Interviewer: One tyrosine stands out at this site: it sits in a helix of the target, and all three binding loops of our nanobody touch it. The target is a phage protein from Clostridium beijerinckii.

Its sequence is: MGTKMTIFFRKSTGDLADIIQGEQTMDMYGELKTDYELIYSFVVVDFDEYVMKNSRLFCIVDGKVKLKDVDELKKYM

The starting nanobody is: EVQLLESGGGLVQAGDSLRLSCAASGRTFSILAMGWFRQAPGKEREFVAAIFLYSGTTYYADSVKGRFTISRDNAKNTVYLQMNSLKPEDTAIYYCAAVEPLSIYSNYEADAYDYWGQGTQVTVSS

Modelled complex:
Amino acid sequence: MGTKMTIFFRKSTGDLADIIQGEQTMDMYGELKTDYELIYSFVVVDFDEYVMKNSRLFCIVDGKVKLKDVDELKKYM
Amino acid sequence: EVQLLESGGGLVQAGDSLRLSCAASGRTFSILAMGWFRQAPGKEREFVAAIFLYSGTTYYADSVKGRFTISRDNAKNTVYLQMNSLKPEDTAIYYCAAVEPLSIYSNYEADAYDYWGQGTQVTVSS
Repeated sequence: MGTKMTIFFRKSTGDLADIIQGEQTMDMYGELKTDYELIYSFVVVDFDEYVMKNSRLFCIVDGKVKLKDVDELKKYM
Repeated sequence: EVQLLESGGGLVQAGDSLRLSCAASGRTFSILAMGWFRQAPGKEREFVAAIFLYSGTTYYADSVKGRFTISRDNAKNTVYLQMNSLKPEDTAIYYCAAVEPLSIYSNYEADAYDYWGQGTQVTVSS
């Protein structure tokens, strides 16, 4: 699956946790899966090198990759 | 916390094979994946291969796909890199690396790996 990537994210906030090239599921966490499924989920999307290298700028909203509002966050810093 | 020890490097001729080993010790229960990076003189460290310890899933750089195989021995907390059909451009210091889960991991980016070995030299003469 060279054209896909899997983004693991915290369900409550959309914050990215891990990004893995290819199609993966929570099974990749092995014995940790049961605990991690309580907090994290995943989406499989088209491979995007910019998102992979700049993951801190993105989050997941309604199952989709979205830019965070970095400028809004900077107003309150 | 986690220590990584590489071995198996050396000087070989083009077309030869080598097998690198990386033994992990310490808090090895916290390792999601282990991998290999390499660095030639004057170049940046580049991704070679990775294996996910729980799923067994493997990833390879395009330049080594079909020639290199990464594998794991769960009982020994060791990963191996079998390097076949070696070429002069494979000459580099090979580094073992490891990453903890949920640390914003990207298997191709050196910055995403938490632990590193000291490296082992592989030299392939033409």

How should we read the comparisons?

Designer: Every structure and outcome here is a computer prediction, not a measurement. Numbering is sequential along each chain, with no antibody scheme. That tyrosine is the target's Tyr29, and the site also takes in a strand running from its Ala17 to Gln21.

Interviewer: Begin with p.Phe52Tyr+p.Tyr54Phe in CDR2. Binder Phe52 rests on target Ile20 and Met28, and binder Tyr54 on target Tyr29, Gly30 and Leu32. Is this mutant predicted to bind worse than the start?

Designer: No, they're comparable, so the start remains the working design. Tyr52 keeps the same partners, while Phe54 trades target Leu32 for Met28. Binder Tyr105 loses its hydrogen bonds to target Asp18 and Ile19. Both positions stay aromatic, which may explain why the outcome hardly moves.

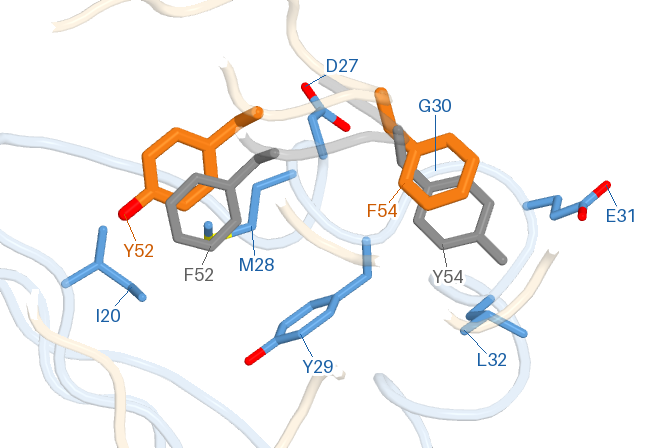
Binder p.Phe52Tyr+p.Tyr54Phe beside target Ile20, Met28, Tyr29, Gly30 and Leu32, with old side chains gray, new ones orange and target residues blue. Here and below, any dashes link polar atoms that lie close in one sampled model; a bond that most other predictions lack is treated as absent in the text.

Interviewer: In CDR3, binder Ser103 grazes target Ala17 and Asp18, Tyr108 hydrogen-bonds to target Gln21, and Glu109 forms a salt bridge with target Lys53. Would p.Ser103Phe+p.Tyr108His+p.Glu109Tyr strengthen the grip?

Designer: No, the predicted grip weakens, and the mutant has no reliable placement. Crowding beside the strand or losing the charge pair could be responsible.

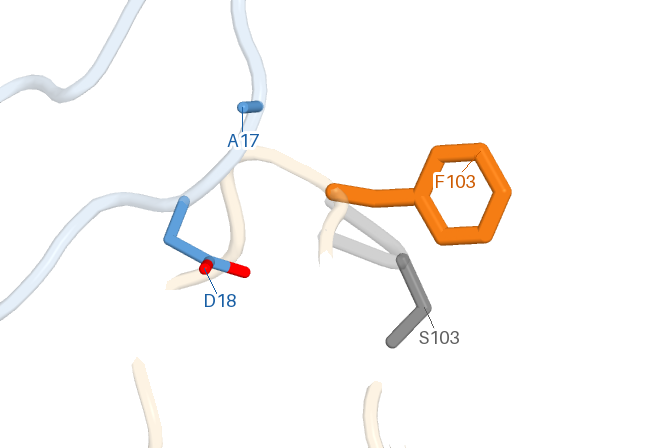
Binder p.Ser103Phe near target Ala17 and Asp18, with the mutant laid onto the earlier pose.

Interviewer: Binder Tyr54 covers target Tyr29, Gly30 and Leu32. Binder Tyr105 lies against target Asp18 and Ile20, with backbone hydrogen bonds to Asp18 and Ile19. Claim: p.Tyr54His+p.Tyr105Phe makes a better binder. Agree or disagree?

Designer: Agree, it is predicted to bind better and becomes the working design. His54 keeps target Tyr29 and Gly30, and Phe105 keeps Ile20 and the backbone bond to Ile19. Neither adds a partner, so the contacts don't explain the gain.

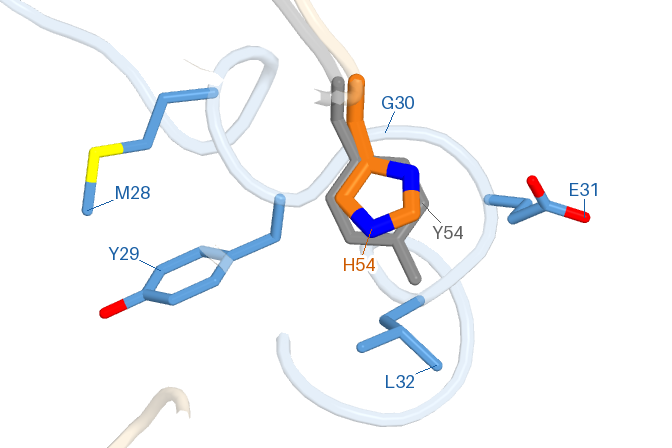
Binder p.Tyr54His beside target Met28, Tyr29, Gly30, Glu31 and Leu32.

Interviewer: Binder Ile104 pairs its backbone with target Ala17, and binder Glu109 now only brushes target Lys53. True or false: p.Ile104Gly+p.Glu109Asp strengthens binding.

Designer: False; predicted binding gets weaker, and the pose is uncertain. Glycine can still make backbone bonds, but it may loosen the loop in this setting, while aspartate shortens the acid's reach.

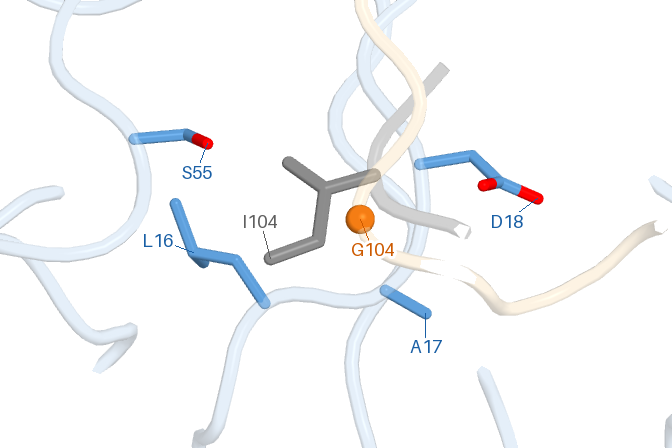
Binder p.Ile104Gly near target Leu16, Ala17, Asp18 and Ser55.

Interviewer: Take p.Phe52Tyr+p.Ile104Gly+p.Tyr108Phe. Binder Phe52 touches target Ile20 and Met28, Ile104 bonds to target Ala17, and Tyr108 leans on target Gln21. Does this mutant gain or lose affinity?

Designer: It loses predicted affinity, with no trustworthy pose to inspect. Gly104 is shared with the previous mutant, but different companions keep us from blaming it alone.

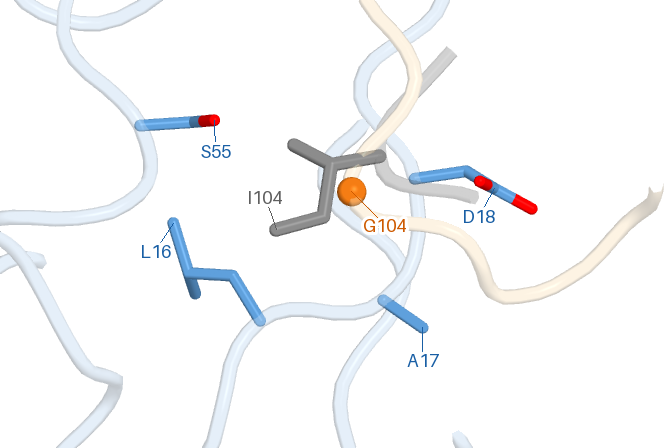
Binder p.Ile104Gly with target Leu16, Ala17, Asp18 and Ser55 around it.

Interviewer: Binder Leu102 nestles against target Tyr36 and Tyr40, and its backbone bonds to target Asp18. With binder Ile104 still paired to target Ala17, is p.Leu102Gly+p.Ile104Gly worse than the working design?

Designer: Yes, it is predicted to be worse, and its placement is unclear. Removing both side chains probably costs hydrophobic contact with the tyrosines and makes CDR3 floppier.

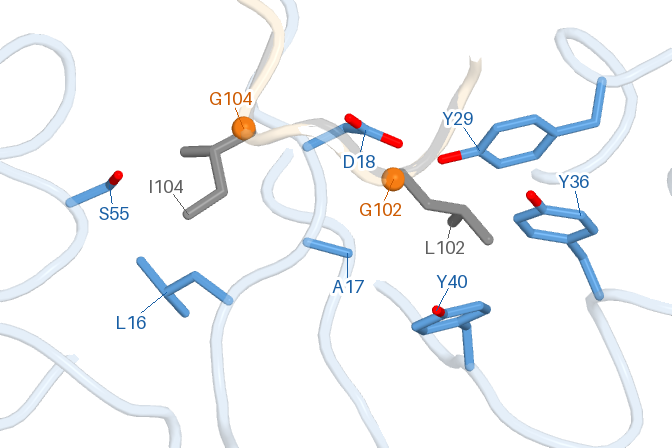
Binder p.Leu102Gly+p.Ile104Gly among target Leu16, Ala17, Asp18, Tyr29, Tyr36, Tyr40 and Ser55.

Interviewer: Binder Ser103 makes backbone hydrogen bonds to target Ala17 and Asp18, while binder Glu109 skims target Lys53. Would p.Ser103Thr+p.Glu109Pro tighten the hold?

Designer: No, the modelled hold is far weaker, and no pose is convincing. Threonine branches next to the backbone and proline restricts it, so either might distort the loop that meets the strand.

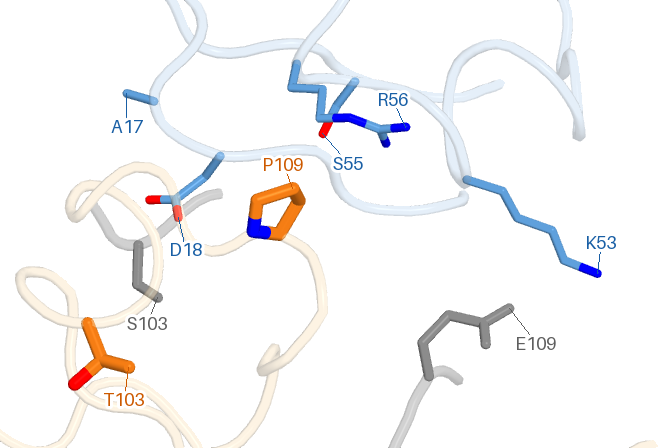
Binder p.Ser103Thr+p.Glu109Pro laid onto the earlier pose, near target Ala17, Asp18, Lys53, Ser55 and Arg56.

Interviewer: Binder Phe52 sits on target Ile20 and Met28, Ile104 pairs with target Ala17, and Glu109 hardly reaches target Lys53. I claim p.Phe52Met+p.Ile104Val+p.Glu109Trp improves on the working design. Do you agree?

Designer: I disagree; it is expected to bind worse and has no dependable pose. Flexible methionine may cover that hydrophobic patch less well than a ring, or the bulky tryptophan may fit poorly.

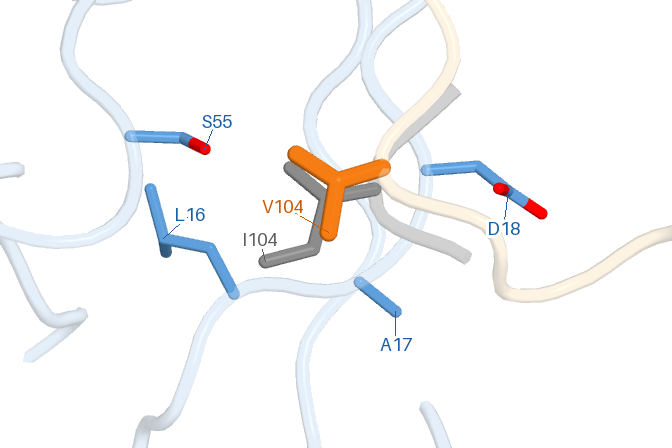
Binder p.Ile104Val near target Leu16, Ala17, Asp18 and Ser55.

Interviewer: Binder Tyr59 lies along target Ile20 and Gln21, hydrogen-bonding to the Gln21 backbone and to Gln24. Binder Leu102 meets target Tyr36 and Tyr40. True or false: p.Tyr59Pro+p.Leu102Tyr improves binding.

Designer: False; computed binding is much weaker, and the pose is unresolved. Proline cannot replace tyrosine's hydrogen bonds and may disturb the nanobody's own strand. Tyrosine may also be too large for the leucine's place.

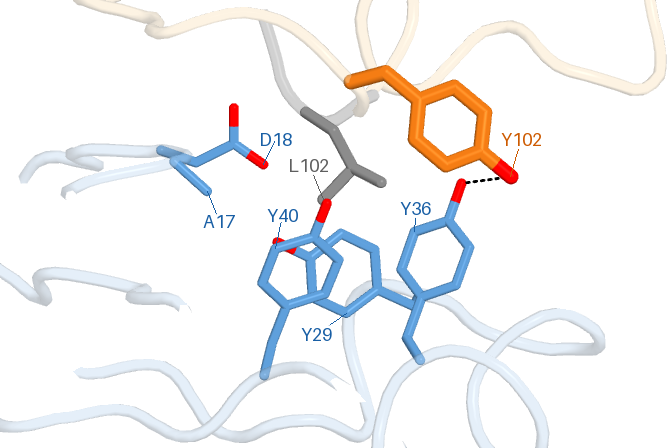
Binder p.Leu102Tyr among target Ala17, Asp18, Tyr29, Tyr36 and Tyr40.

Interviewer: Binder His54 touches target Tyr29 and Gly30, while binder Phe105 touches target Ile20 and pairs with the Ile19 backbone. Tell me whether p.His54Arg+p.Phe105Gln gains or loses affinity.

Designer: It loses affinity in the prediction, without a settled pose. Both rings give way to flexible polar chains, which plausibly suit these largely nonpolar contacts less well.

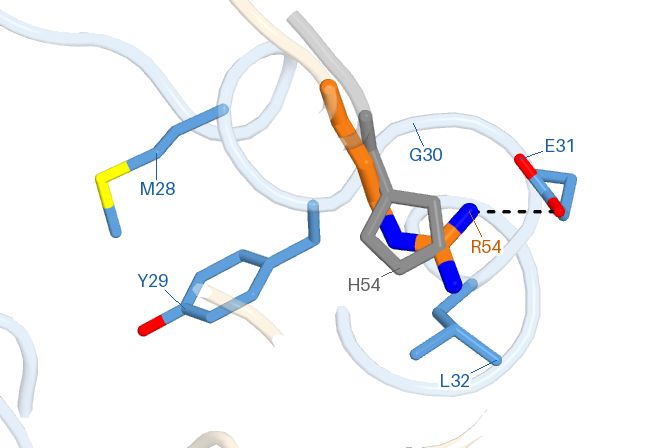
Binder p.His54Arg beside target Met28, Tyr29, Gly30, Glu31 and Leu32.

Interviewer: Consider p.Leu102Ser+p.Tyr108Thr, given binder Leu102 against target Tyr36 and Tyr40, and binder Tyr108 against target Gln21. Is it a worse binder?

Designer: Yes, far worse by prediction, and it cannot be placed with any certainty. Small, polar serine is probably a poor partner for those aromatic rings, though shrinking Tyr108 could contribute.

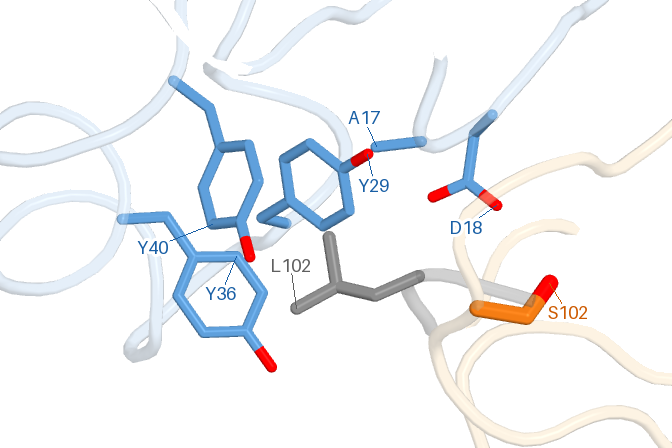
Binder p.Leu102Ser laid onto the earlier pose, among target Ala17, Asp18, Tyr29, Tyr36 and Tyr40.

Interviewer: Binder Phe52 contacts target Ile20 and Met28, and binder Ser106 contacts target Met52. Would p.Phe52Tyr+p.Ser106Pro strengthen the grip?

Designer: Yes, it strengthens predicted binding, and both substitutions join the working design. Tyr52 retains target Ile20, and Pro106 retains target Met52. Binder His54 picks up target Met28, and binder Ser55 and Thr57 replace Tyr59 in bonding to target Gln24. Binder Ile104 and Phe105 lose their backbone pairing with the strand. Proline may steady the loop and suit the greasy methionine, but its effect isn't isolated.

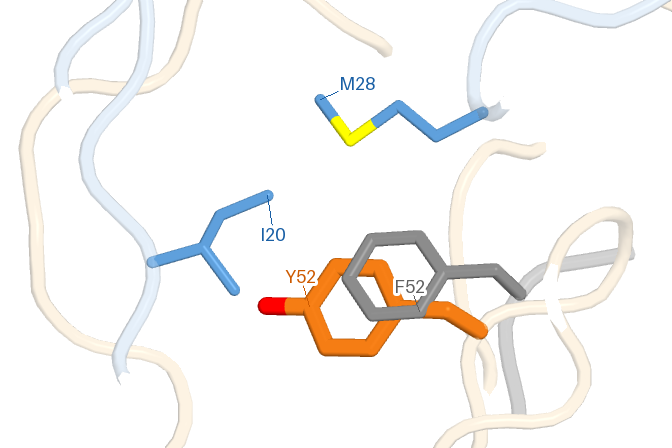
Binder p.Phe52Tyr beside target Ile20 and Met28.

Interviewer: In CDR1, binder Leu32 touches target Met28 and Tyr29. Binder Ile104 now lies against target Leu16, Ala17 and Arg56, with a backbone bond to target Ser55, and binder Phe105 has no lasting contact. Claim: p.Leu32Ser+p.Ile104Gly+p.Phe105Leu binds better. Agree or disagree?

Designer: Agree, it is predicted to bind far better and becomes the working design. The pose shifts. Gly104 bonds through its backbone to both target Ala17 and target Ser55, while Ser32 and Leu105 make only glancing contacts. Binder Tyr52 gains a hydrogen bond to target Asp18 and contact with target Tyr29. Binder His54 exchanges target Met28 for Leu32, and binder Ser55 and Thr57 release target Gln24.

Smaller side chains may let the nanobody settle differently. Gly104 accompanied predicted losses earlier, so any benefit seems to depend on its surroundings.

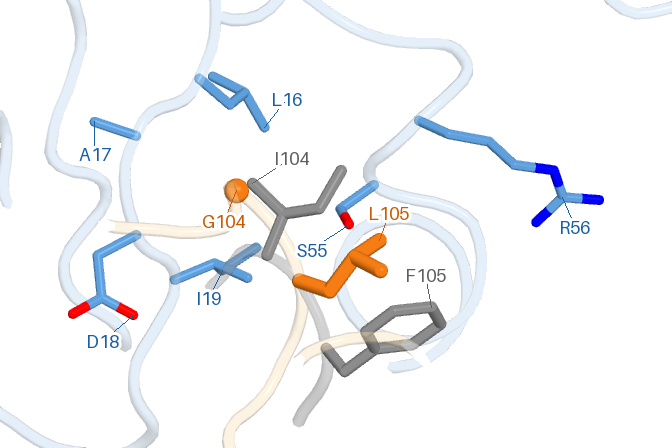
Binder p.Ile104Gly+p.Phe105Leu near target Leu16, Ala17, Asp18, Ile19, Ser55 and Arg56.

Interviewer: Binder Ser32 just brushes target Leu32 and Tyr36, and binder Leu102 now sits among target Ala17, Tyr29, Tyr36 and Tyr40. True or false: p.Ser32Leu+p.Leu102Gly strengthens binding.

Designer: False; predicted binding falls sharply. The restored leucine returns to target Met28 and Tyr29, and Gly102 makes backbone bonds to target Ala17 and Asp18. Binder His54 and Tyr59 regain target Tyr29 and Gln21, respectively. However, binder Tyr52 loses target Asp18 and Tyr29, and binder Phe29 loses target Leu32. The recovered contacts apparently cannot offset those losses and the vacated aromatic pocket.

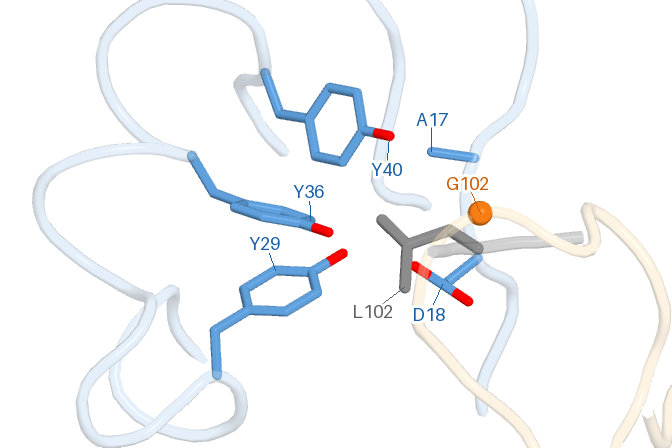
Binder p.Leu102Gly among target Ala17, Asp18, Tyr29, Tyr36 and Tyr40.

Interviewer: With binder Leu102 in that pocket and binder Glu109 at the fringe of target Lys53, does p.Leu102Gly+p.Glu109Asp gain or lose affinity?

Designer: It loses a great deal of predicted affinity, and the pose becomes doubtful. Ser32 is retained this time and the other substitution is conservative, making the missing leucine the likelier cause.

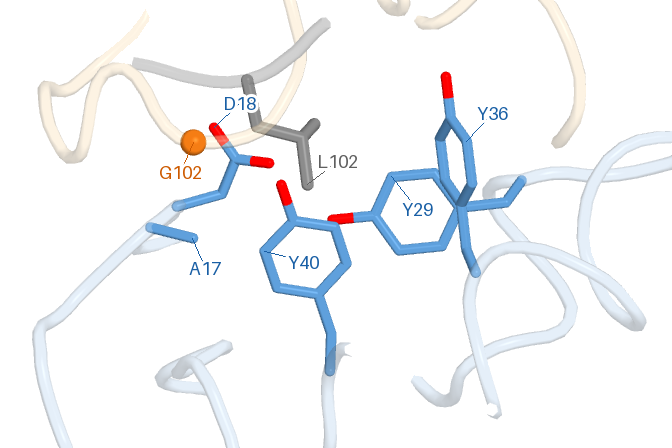
Binder p.Leu102Gly with target Ala17, Asp18, Tyr29, Tyr36 and Tyr40 around it.

Interviewer: Binder His54 rests on target Gly30 and Leu32, and binder Leu102 on target Ala17 and the tyrosines. Is p.His54Phe+p.Leu102Gly worse than the working design?

Designer: Yes, it is modelled as much worse, with no credible pose. Phe54 was tolerated in the first mutant, so suspicion again falls mainly on Gly102.

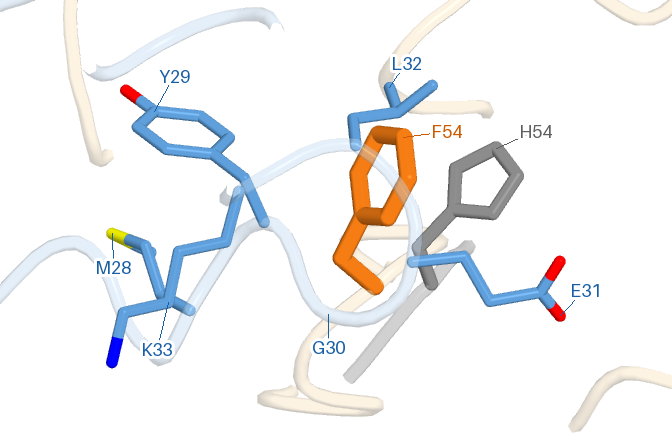
Binder p.His54Phe laid onto the earlier pose, beside target Met28, Tyr29, Gly30, Glu31, Leu32 and Lys33.

Interviewer: Which design comes out best overall?

Designer: The one carrying p.Leu32Ser+p.Phe52Tyr+p.Tyr54His+p.Ile104Gly+p.Tyr105Leu+p.Ser106Pro. It is predicted to bind far better than the start, and its modelled interface is confident.

Its sequence is: EVQLLESGGGLVQAGDSLRLSCAASGRTFSISAMGWFRQAPGKEREFVAAIYLHSGTTYYADSVKGRFTISRDNAKNTVYLQMNSLKPEDTAIYYCAAVEPLSGLPNYEADAYDYWGQGTQVTVSS

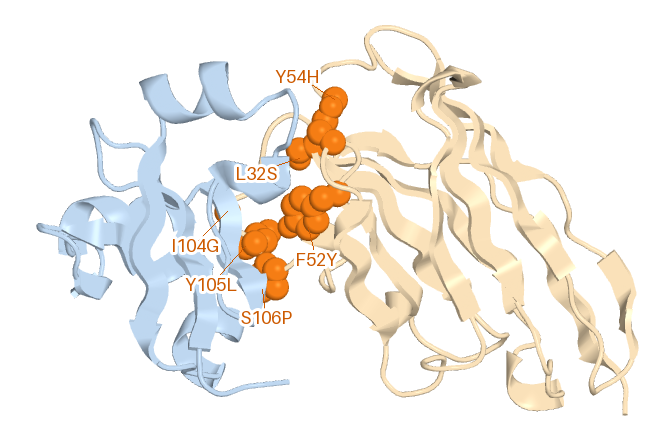
The whole final complex, with the target pale blue, the binder pale orange and side chains that differ from the start as orange spheres.

Interviewer: So what does this target want from a binder?

Designer: Most consistently, the predictions favor leucine at binder position 102, filling the pocket of target Ala17, Tyr29, Tyr36 and Tyr40. Every mutant with glycine, serine or tyrosine there fares worse. They also favor small binder residues, Ser103 and Gly104, whose backbones bond to target Ala17, although that glycine appears in a gain only alongside Ser32 and Leu105, with Tyr52 and Pro106 already present. Binder Pro106 and Tyr108 supply nonpolar cover for target Met52.

In CDR2, the favored side chains are rings. Binder Tyr52 spans target Ile20, Met28 and Tyr29 while hydrogen-bonding to Asp18, and Tyr59 touches target Ile20 and bonds to Gln24. Binder His54 covers target Gly30 and Leu32, with CDR1's Phe29 also meeting that leucine, and binder Ser55 bonds to the target's Met28 backbone.

Since the substitutions always come in groups, the cautions are inferences. The predictions lean against bulk or branching at binder position 103, proline at 59 or 109, and long polar chains at 54 and 105. Above all, they disfavor leaving the target's tyrosine pocket empty.